The target was a response regulatory domain-containing protein from the Patescibacteria group.

Target sequence: MKVLIIEDDLFFQKFYSTKLTEVGFTADVASDGEQGIAKAREFMPDLIILDIIMPKRDGFGFLEDVAQDEGLKKIPILVFSTLGQEQDVQKALSLGAVGYVNKTFFDFDKLKERIEEAIKAKRP

Starting antibody Fv, numbered sequentially along each chain: VH: QVQLVQSGAEVKKPGASVKVSCKASGYTFTDFFMHWVRQAPGQGLEWMGRISVLRGNTKYAPRLQDRVTMTRDTSTSTVYMELSSLRSEDTAVYYCARLGIESFDYWGQGTTVTVSS VL: DVVMTQSPLSLPVTLGQPASISCKSSQSLDPLFFFGGLNWFQQRPGQSPRRLIYWTSNRVSGVPDRFSGSGSGTDFTLKISRVEAEDVGVYYCMQNNRGSTTFGQGTRLEIK

Modelled complex:
Amino acid sequence: MKVLIIEDDLFFQKFYSTKLTEVGFTADVASDGEQGIAKAREFMPDLIILDIIMPKRDGFGFLEDVAQDEGLKKIPILVFSTLGQEQDVQKALSLGAVGYVNKTFFDFDKLKERIEEAIKAKRP
Amino acid sequence: QVQLVQSGAEVKKPGASVKVSCKASGYTFTDFFMHWVRQAPGQGLEWMGRISVLRGNTKYAPRLQDRVTMTRDTSTSTVYMELSSLRSEDTAVYYCARLGIESFDYWGQGTTVTVSS
Amino acid sequence: DVVMTQSPLSLPVTLGQPASISCKSSQSLDPLFFFGGLNWFQQRPGQSPRRLIYWTSNRVSGVPDRFSGSGSGTDFTLKISRVEAEDVGVYYCMQNNRGSTTFGQGTRLEIK
């Protein structure tokens, strides 16, 4: 399965890519929401891991752009972010995210299971 | 202050439809889901569904999916719930609610719908 | 669809004594991911429900510390360390973890 990581921090890009590869995923990265759209079209991932706080086009902007794109809007998006305010979580879910995870507390040993659950959650 | 104000009580015959409104104020309407929950007399809470106010897309409880429709009007900050093919067991108080994930919930005052022949 | 099963359905308690309510889900719930896990609501007579606990064990602001939640997977518990007269009402567990919301049947707490 293919996973796109949209994350501006080079440490987290490498960290997620390494963990995903270790559990058998094919991973690609994008550094902002604009590159994320281009990469999503090119790569056609099975799931997107999205950070909210990014330069240029942030994660909410990415969610808005995907929601208006008929080719991309069916791809499940799992938000991994340090933002945890109620309004931010509700906004991400309202824009079509399938889940919202505070990356400070996420158990990365369960990463494969969480990705599989997020893919399953998009089904009717 | 967050407020959810619902339309008034309704009396309906079996087979009819009812449409309940919920007007929201005191917060950014499009940033939150709106939920509908009903409670039959002496019974527990039953979640009916929710609507993404921003997008207009819905998720309904499977038991009600064929009979319930939720819509919204962002220009009036109002959400609607319509239940069709009414039966006597649909007699209940119907609530709109902004249900939190990590914070407070806000409930409308409730709308009593009575279905009688 | 996730079924939430509470026990007991009726819970008479002596003032000042502890109370415990069990909630079991038909599917495993994840308290930290997706949509926030297991919640507990209180509905006092004649009032709208209010949330007491979110994410299994976190008290909503203003909820007394005599209320506590615990559990994981499919088994969850609400405890009241010392029941007070104001605690009379119906208690519901609620999951919002799987893209939909379901409530337990409710547990009626009464002072005997």

All structures and outcomes were computed predictions, with nothing measured in a lab.

Design 1, VH S52I/E102T, was expected to hurt badly relative to the parent, here the starting Fv. VH Ser52 had hydrogen-bonded to the backbone of target Ser94, and VH Glu102 had used its own backbone to bond to target Glu86. Threonine keeps that backbone, whereas isoleucine has no hydroxyl, making S52I the likelier cause. The new complex was too uncertain to confirm this.

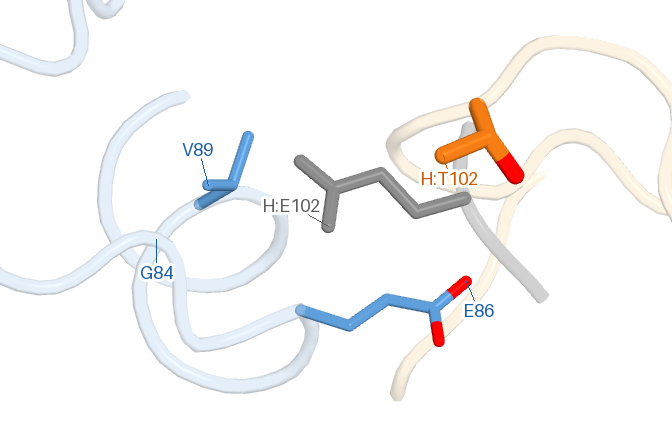
VH E102T near target Gly84, Glu86 and Val89, with the old side chain gray, the new one orange and target residues blue. In every panel, a dashed line is a polar contact in that particular model; the discussion ignores those that don't recur across predictions.

With VH G100K and VL F33Y in design 2, computed binding went far down. VH Gly100 had only grazed target Glu86 and Gln90, while VL Phe33 had rested on target Val101 and Phe106. Lysine may have crowded the CDR-H3 loop or restricted its shape, but no dependable model of the complex emerged.

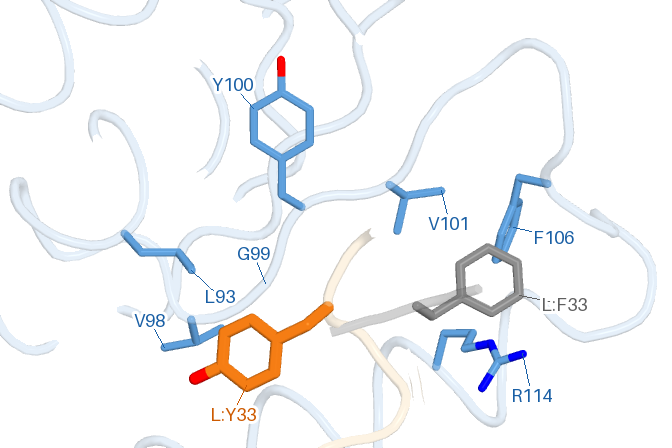
VL F33Y among target Val98, Val101, Phe106 and Arg114.

Design 3 paired VH F33Y with VL F33Q and was expected to hurt severely. The VH ring had lain against target Leu93 and Ser94, and the VL ring against target Val101 and Phe106. Both edits added polarity at largely hydrophobic contacts, a plausible cost, although the variant could not be placed reliably.

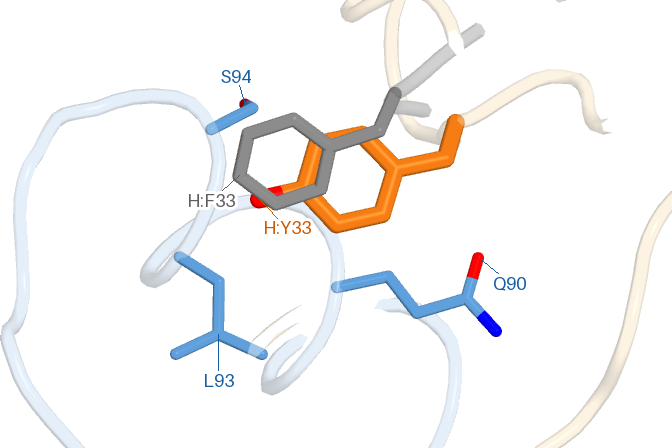
VH F33Y beside target Gln90, Leu93 and Ser94.

For design 4, VH D31N/R55G, computed binding went down. VH Asp31 had hydrogen-bonded to target Gln87 and, backbone to backbone, to target Lys91. VH Arg55 had touched target Ala67. Asparagine removed a charge, and glycine removed a side chain and may have loosened CDR-H2. The new contacts remained unclear.

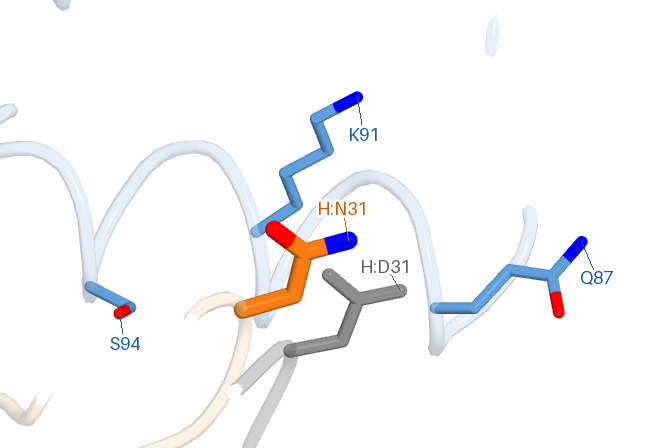
VH D31N with target Gln87, Lys91 and Ser94.

VH D31K/G100E, design 5's neighbour in position, is best read after design 5 itself: VH G100R/S103G, which was expected to hurt. VH Ser103 had packed against target Glu86 and hydrogen-bonded to it through both side chain and backbone. The edits removed that hydroxyl and put bulk at VH position 100. Arginine might seem suited to a nearby glutamate, but no trustworthy arrangement supported such a pairing.

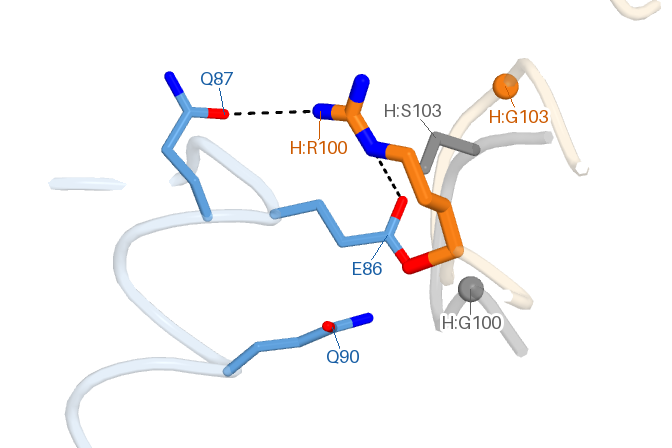
VH G100R/S103G near target Glu86, Gln87 and Gln90.

Design 6 carried VH D31K/G100E, and computed binding fell. The binding geometry was unresolved, but lysine replaced the hydrogen-bond partner of target Gln87 and may have been repelled by target Lys91. Both charges had now fared poorly in place of VH Gly100, suggesting a need for small size or flexibility, though each came with another edit.

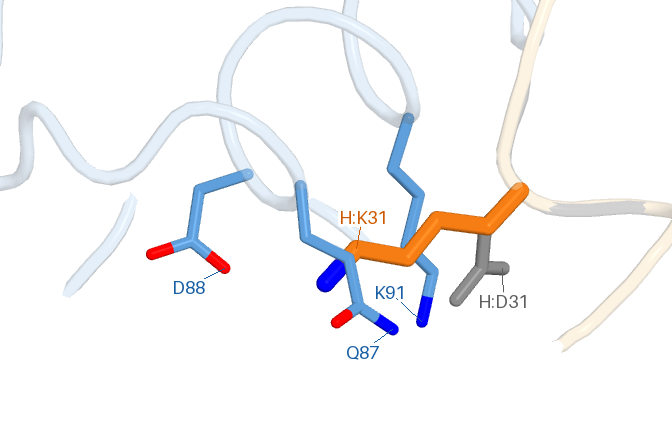
VH D31K overlaid on the parent's pose, with target Gln87, Asp88 and Lys91.

In design 7, VH S103H with VL F35I was expected to hurt. Histidine probably could not copy the compact fit of VH Ser103 against target Glu86, and isoleucine offered less surface than the VL Phe35 ring that had covered target Leu93 and Val98. Without a credible bound structure, either explanation remained possible.

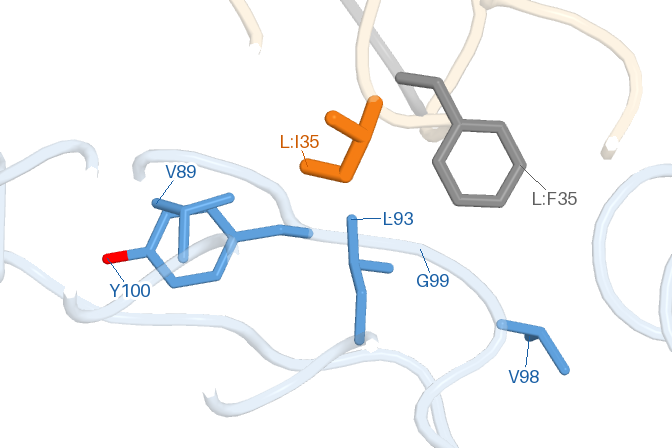
VL F35I beside target Val89, Leu93 and Val98.

Design 8 made the F33Q edit in both VH and VL, and computed binding went down. Flexible polar amides replaced the rings that had met target Leu93 and Ser94 on the VH side and target Val101 and Phe106 on the VL side. Lost hydrophobic packing was a reasonable inference, though the variant's position on the target was uncertain.

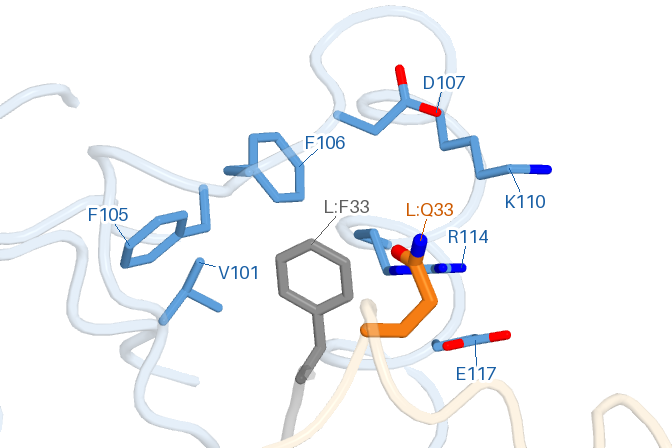
VL F33Q overlaid on the parent's pose, near target Val101, Phe106 and Arg114.

With VH D31N/L54I in design 9, computed binding went far up, and this became the parent. VH Asn31 gave up the contacts with target Gln87, kept the backbone bond to target Lys91 and now packed against that residue. VH Ile54 touched target Ser94 as well as Leu95, so its earlier branching may have fitted the helix end better than leucine. Neither edit was tested alone.

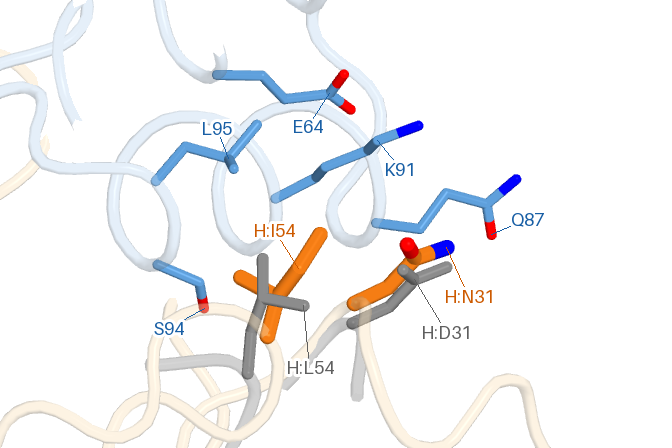
VH D31N/L54I with target Gln87, Lys91, Ser94 and Leu95.

Design 10, VH L99I with VL F33R, left computed binding about level, and the parent was kept. VH Ile99 preserved the bond to target Gln90, which came from its backbone. VL Phe33 had leaned on target Val101 and Arg114, whereas arginine found no lasting partner. New contacts from VL Leu32 to target Arg114 and from VL Arg98 to target Ala121 may have compensated.

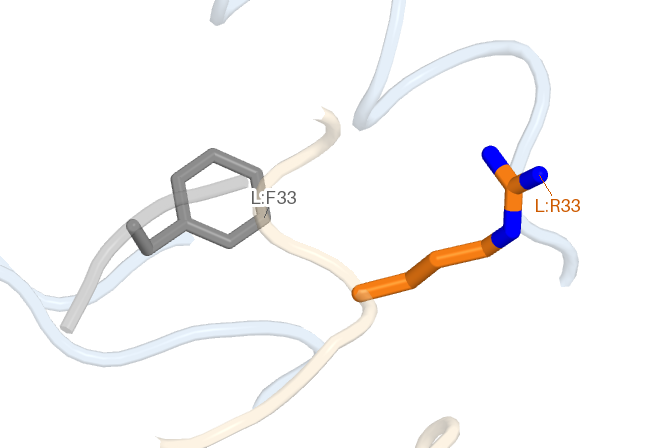
VL F33R, with the parent overlaid on the new pose and no target residue near enough to draw.

Design 11, VH N31D/R55L, was expected to help and became the parent. VH Asp31 regained the hydrogen bond to target Gln87, kept its contacts with target Lys91 and bonded through its backbone to target Ser94. VH Leu55 lost arginine's bond to the backbone of target Leu95 but packed against both that residue and target Ala67, a sensible nonpolar match. Elsewhere, VL Phe33 reached target Ala118, and VL Phe34 formed a backbone-to-backbone bond with target Tyr100. Asparagine at VH position 31 was thus unnecessary for outranking the start.

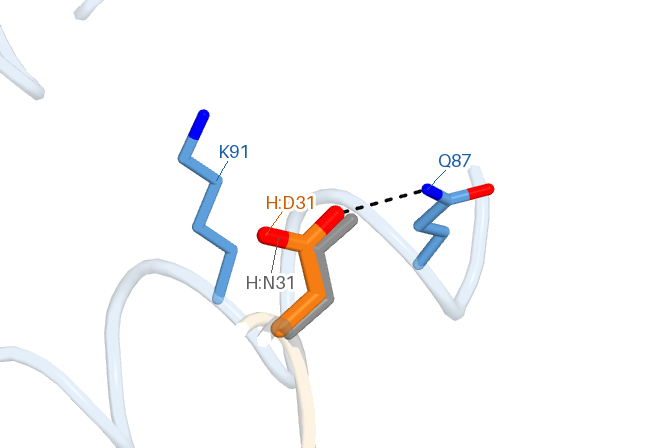
VH N31D beside target Gln87 and Lys91.

Under VH F32L and VL F33I in design 12, computed binding dropped steeply. VH Phe32 had lain across target Gln87 and Gln90, and VL Phe33 against target Leu78, Val98, Gly99 and Ala118. Smaller aliphatic side chains may have covered these surfaces poorly, but the prediction did not settle on a clear complex.

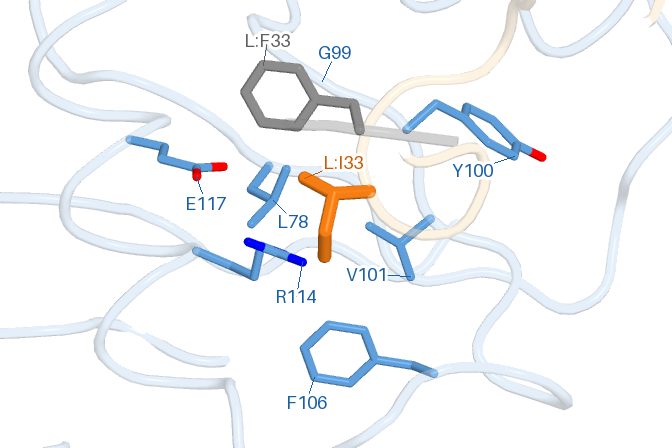
VL F33I among target Leu78, Gly99, Val101 and Arg114.

Design 13 introduced VL P31G/F35W, and computed binding went up, making it the parent. VL Trp35 kept the packing on target Leu93 and added a hydrogen bond to the backbone of target Val98, which an indole NH can donate and a phenyl ring cannot. VL Gly31 lost proline's backbone bond to target Arg114 and only brushed that residue and target Glu117, while VL Leu32 gained contact with target Leu78. VL Phe33 left target Leu78, VL Phe34 lost its bond to target Tyr100, and VH Ser103 traded its side-chain bond to target Glu86 for packing. The tryptophan bond, a more flexible loop, or both may have outweighed these losses.

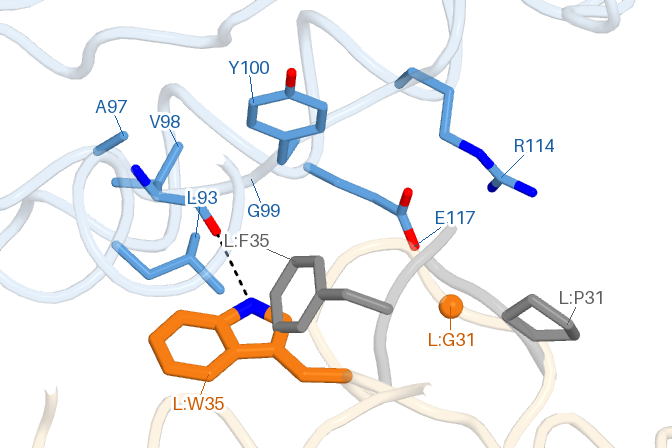
VL P31G/F35W with target Leu93, Val98, Arg114 and Glu117.

VH F32V/S52D, design 14, was expected to hurt greatly. Valine probably could not span target Gln87 and Gln90 as the ring had. Aspartate, unlike serine, normally cannot donate a side-chain hydrogen bond, which may have mattered at the backbone of target Ser94. No reliable structure was available to check either idea.

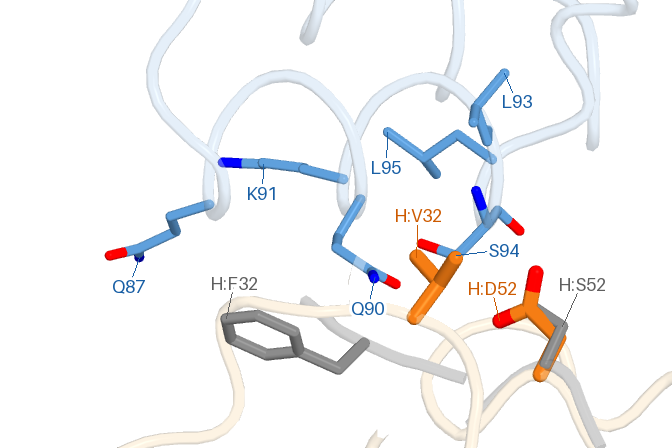
VH F32V/S52D overlaid on the parent's pose, with target Gln87, Gln90 and Ser94.

Design 15 combined VH F33L/G100R, and computed binding went sharply down. It removed the ring from target Leu93 and Ser94 and again put a long side chain where glycine had skimmed target Glu86 and Gln90. Its contacts could not be assigned, but the result matched the earlier losses involving both positions.

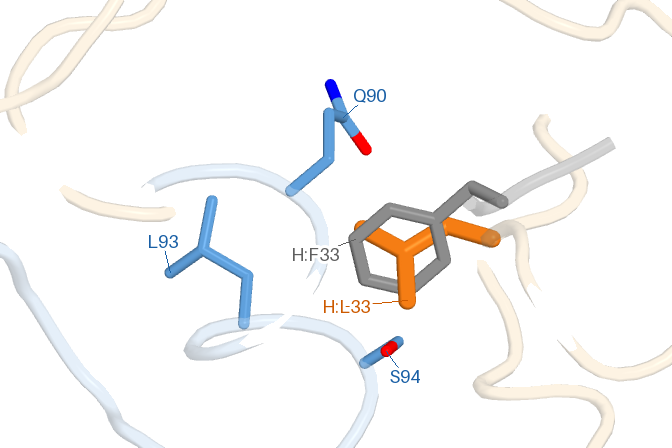
VH F33L beside target Gln90, Leu93 and Ser94.

The best overall was design 13, which carried VH L54I/R55L and VL P31G/F35W and had a confidently modelled interface, with computed binding far above the start.

Final sequence: VH: QVQLVQSGAEVKKPGASVKVSCKASGYTFTDFFMHWVRQAPGQGLEWMGRISVILGNTKYAPRLQDRVTMTRDTSTSTVYMELSSLRSEDTAVYYCARLGIESFDYWGQGTTVTVSS VL: DVVMTQSPLSLPVTLGQPASISCKSSQSLDGLFFWGGLNWFQQRPGQSPRRLIYWTSNRVSGVPDRFSGSGSGTDFTLKISRVEAEDVGVYYCMQNNRGSTTFGQGTRLEIK

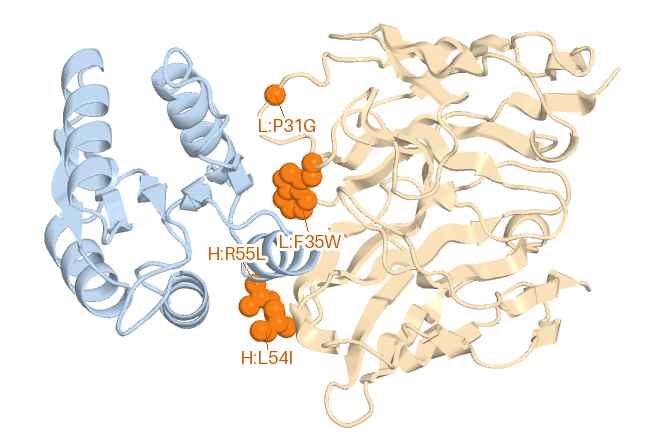
The whole final complex, with the target pale blue, the binder pale orange and side chains that differ from the start as orange spheres.

The predictions favored a binder that followed the target helix from Glu86 to Leu95. Along it, aromatic VH Phe32 lay on target Gln87 and Gln90, and VH Phe33 on target Leu93 and Ser94. The CDR-H3 backbone bonded to target Glu86 and Gln90, with small residues at VH positions 100 and 103. VH position 31 accepted aspartate or asparagine near target Lys91, and the hydroxyl of VH Ser52 met the backbone of target Ser94. Aliphatic VH Ile54 and Leu55 covered target Leu95.

On the neighbouring surface, the predictions favored a hydrophobic CDR-L1. Following VL Gly31, VL Leu32 sat on target Leu78, Val101 and Arg114, and VL Trp35 combined packing on target Leu93 with a bond to the backbone of target Val98. VL Phe33 also packed here, though its partners shifted and one design tolerated arginine in its place.

The predictions disfavored long charged residues at VH position 100, replacement of VH Phe32 or Phe33, and loss of VH Ser52 or Ser103. Because every design changed two residues together, each of these preferences remained an inference.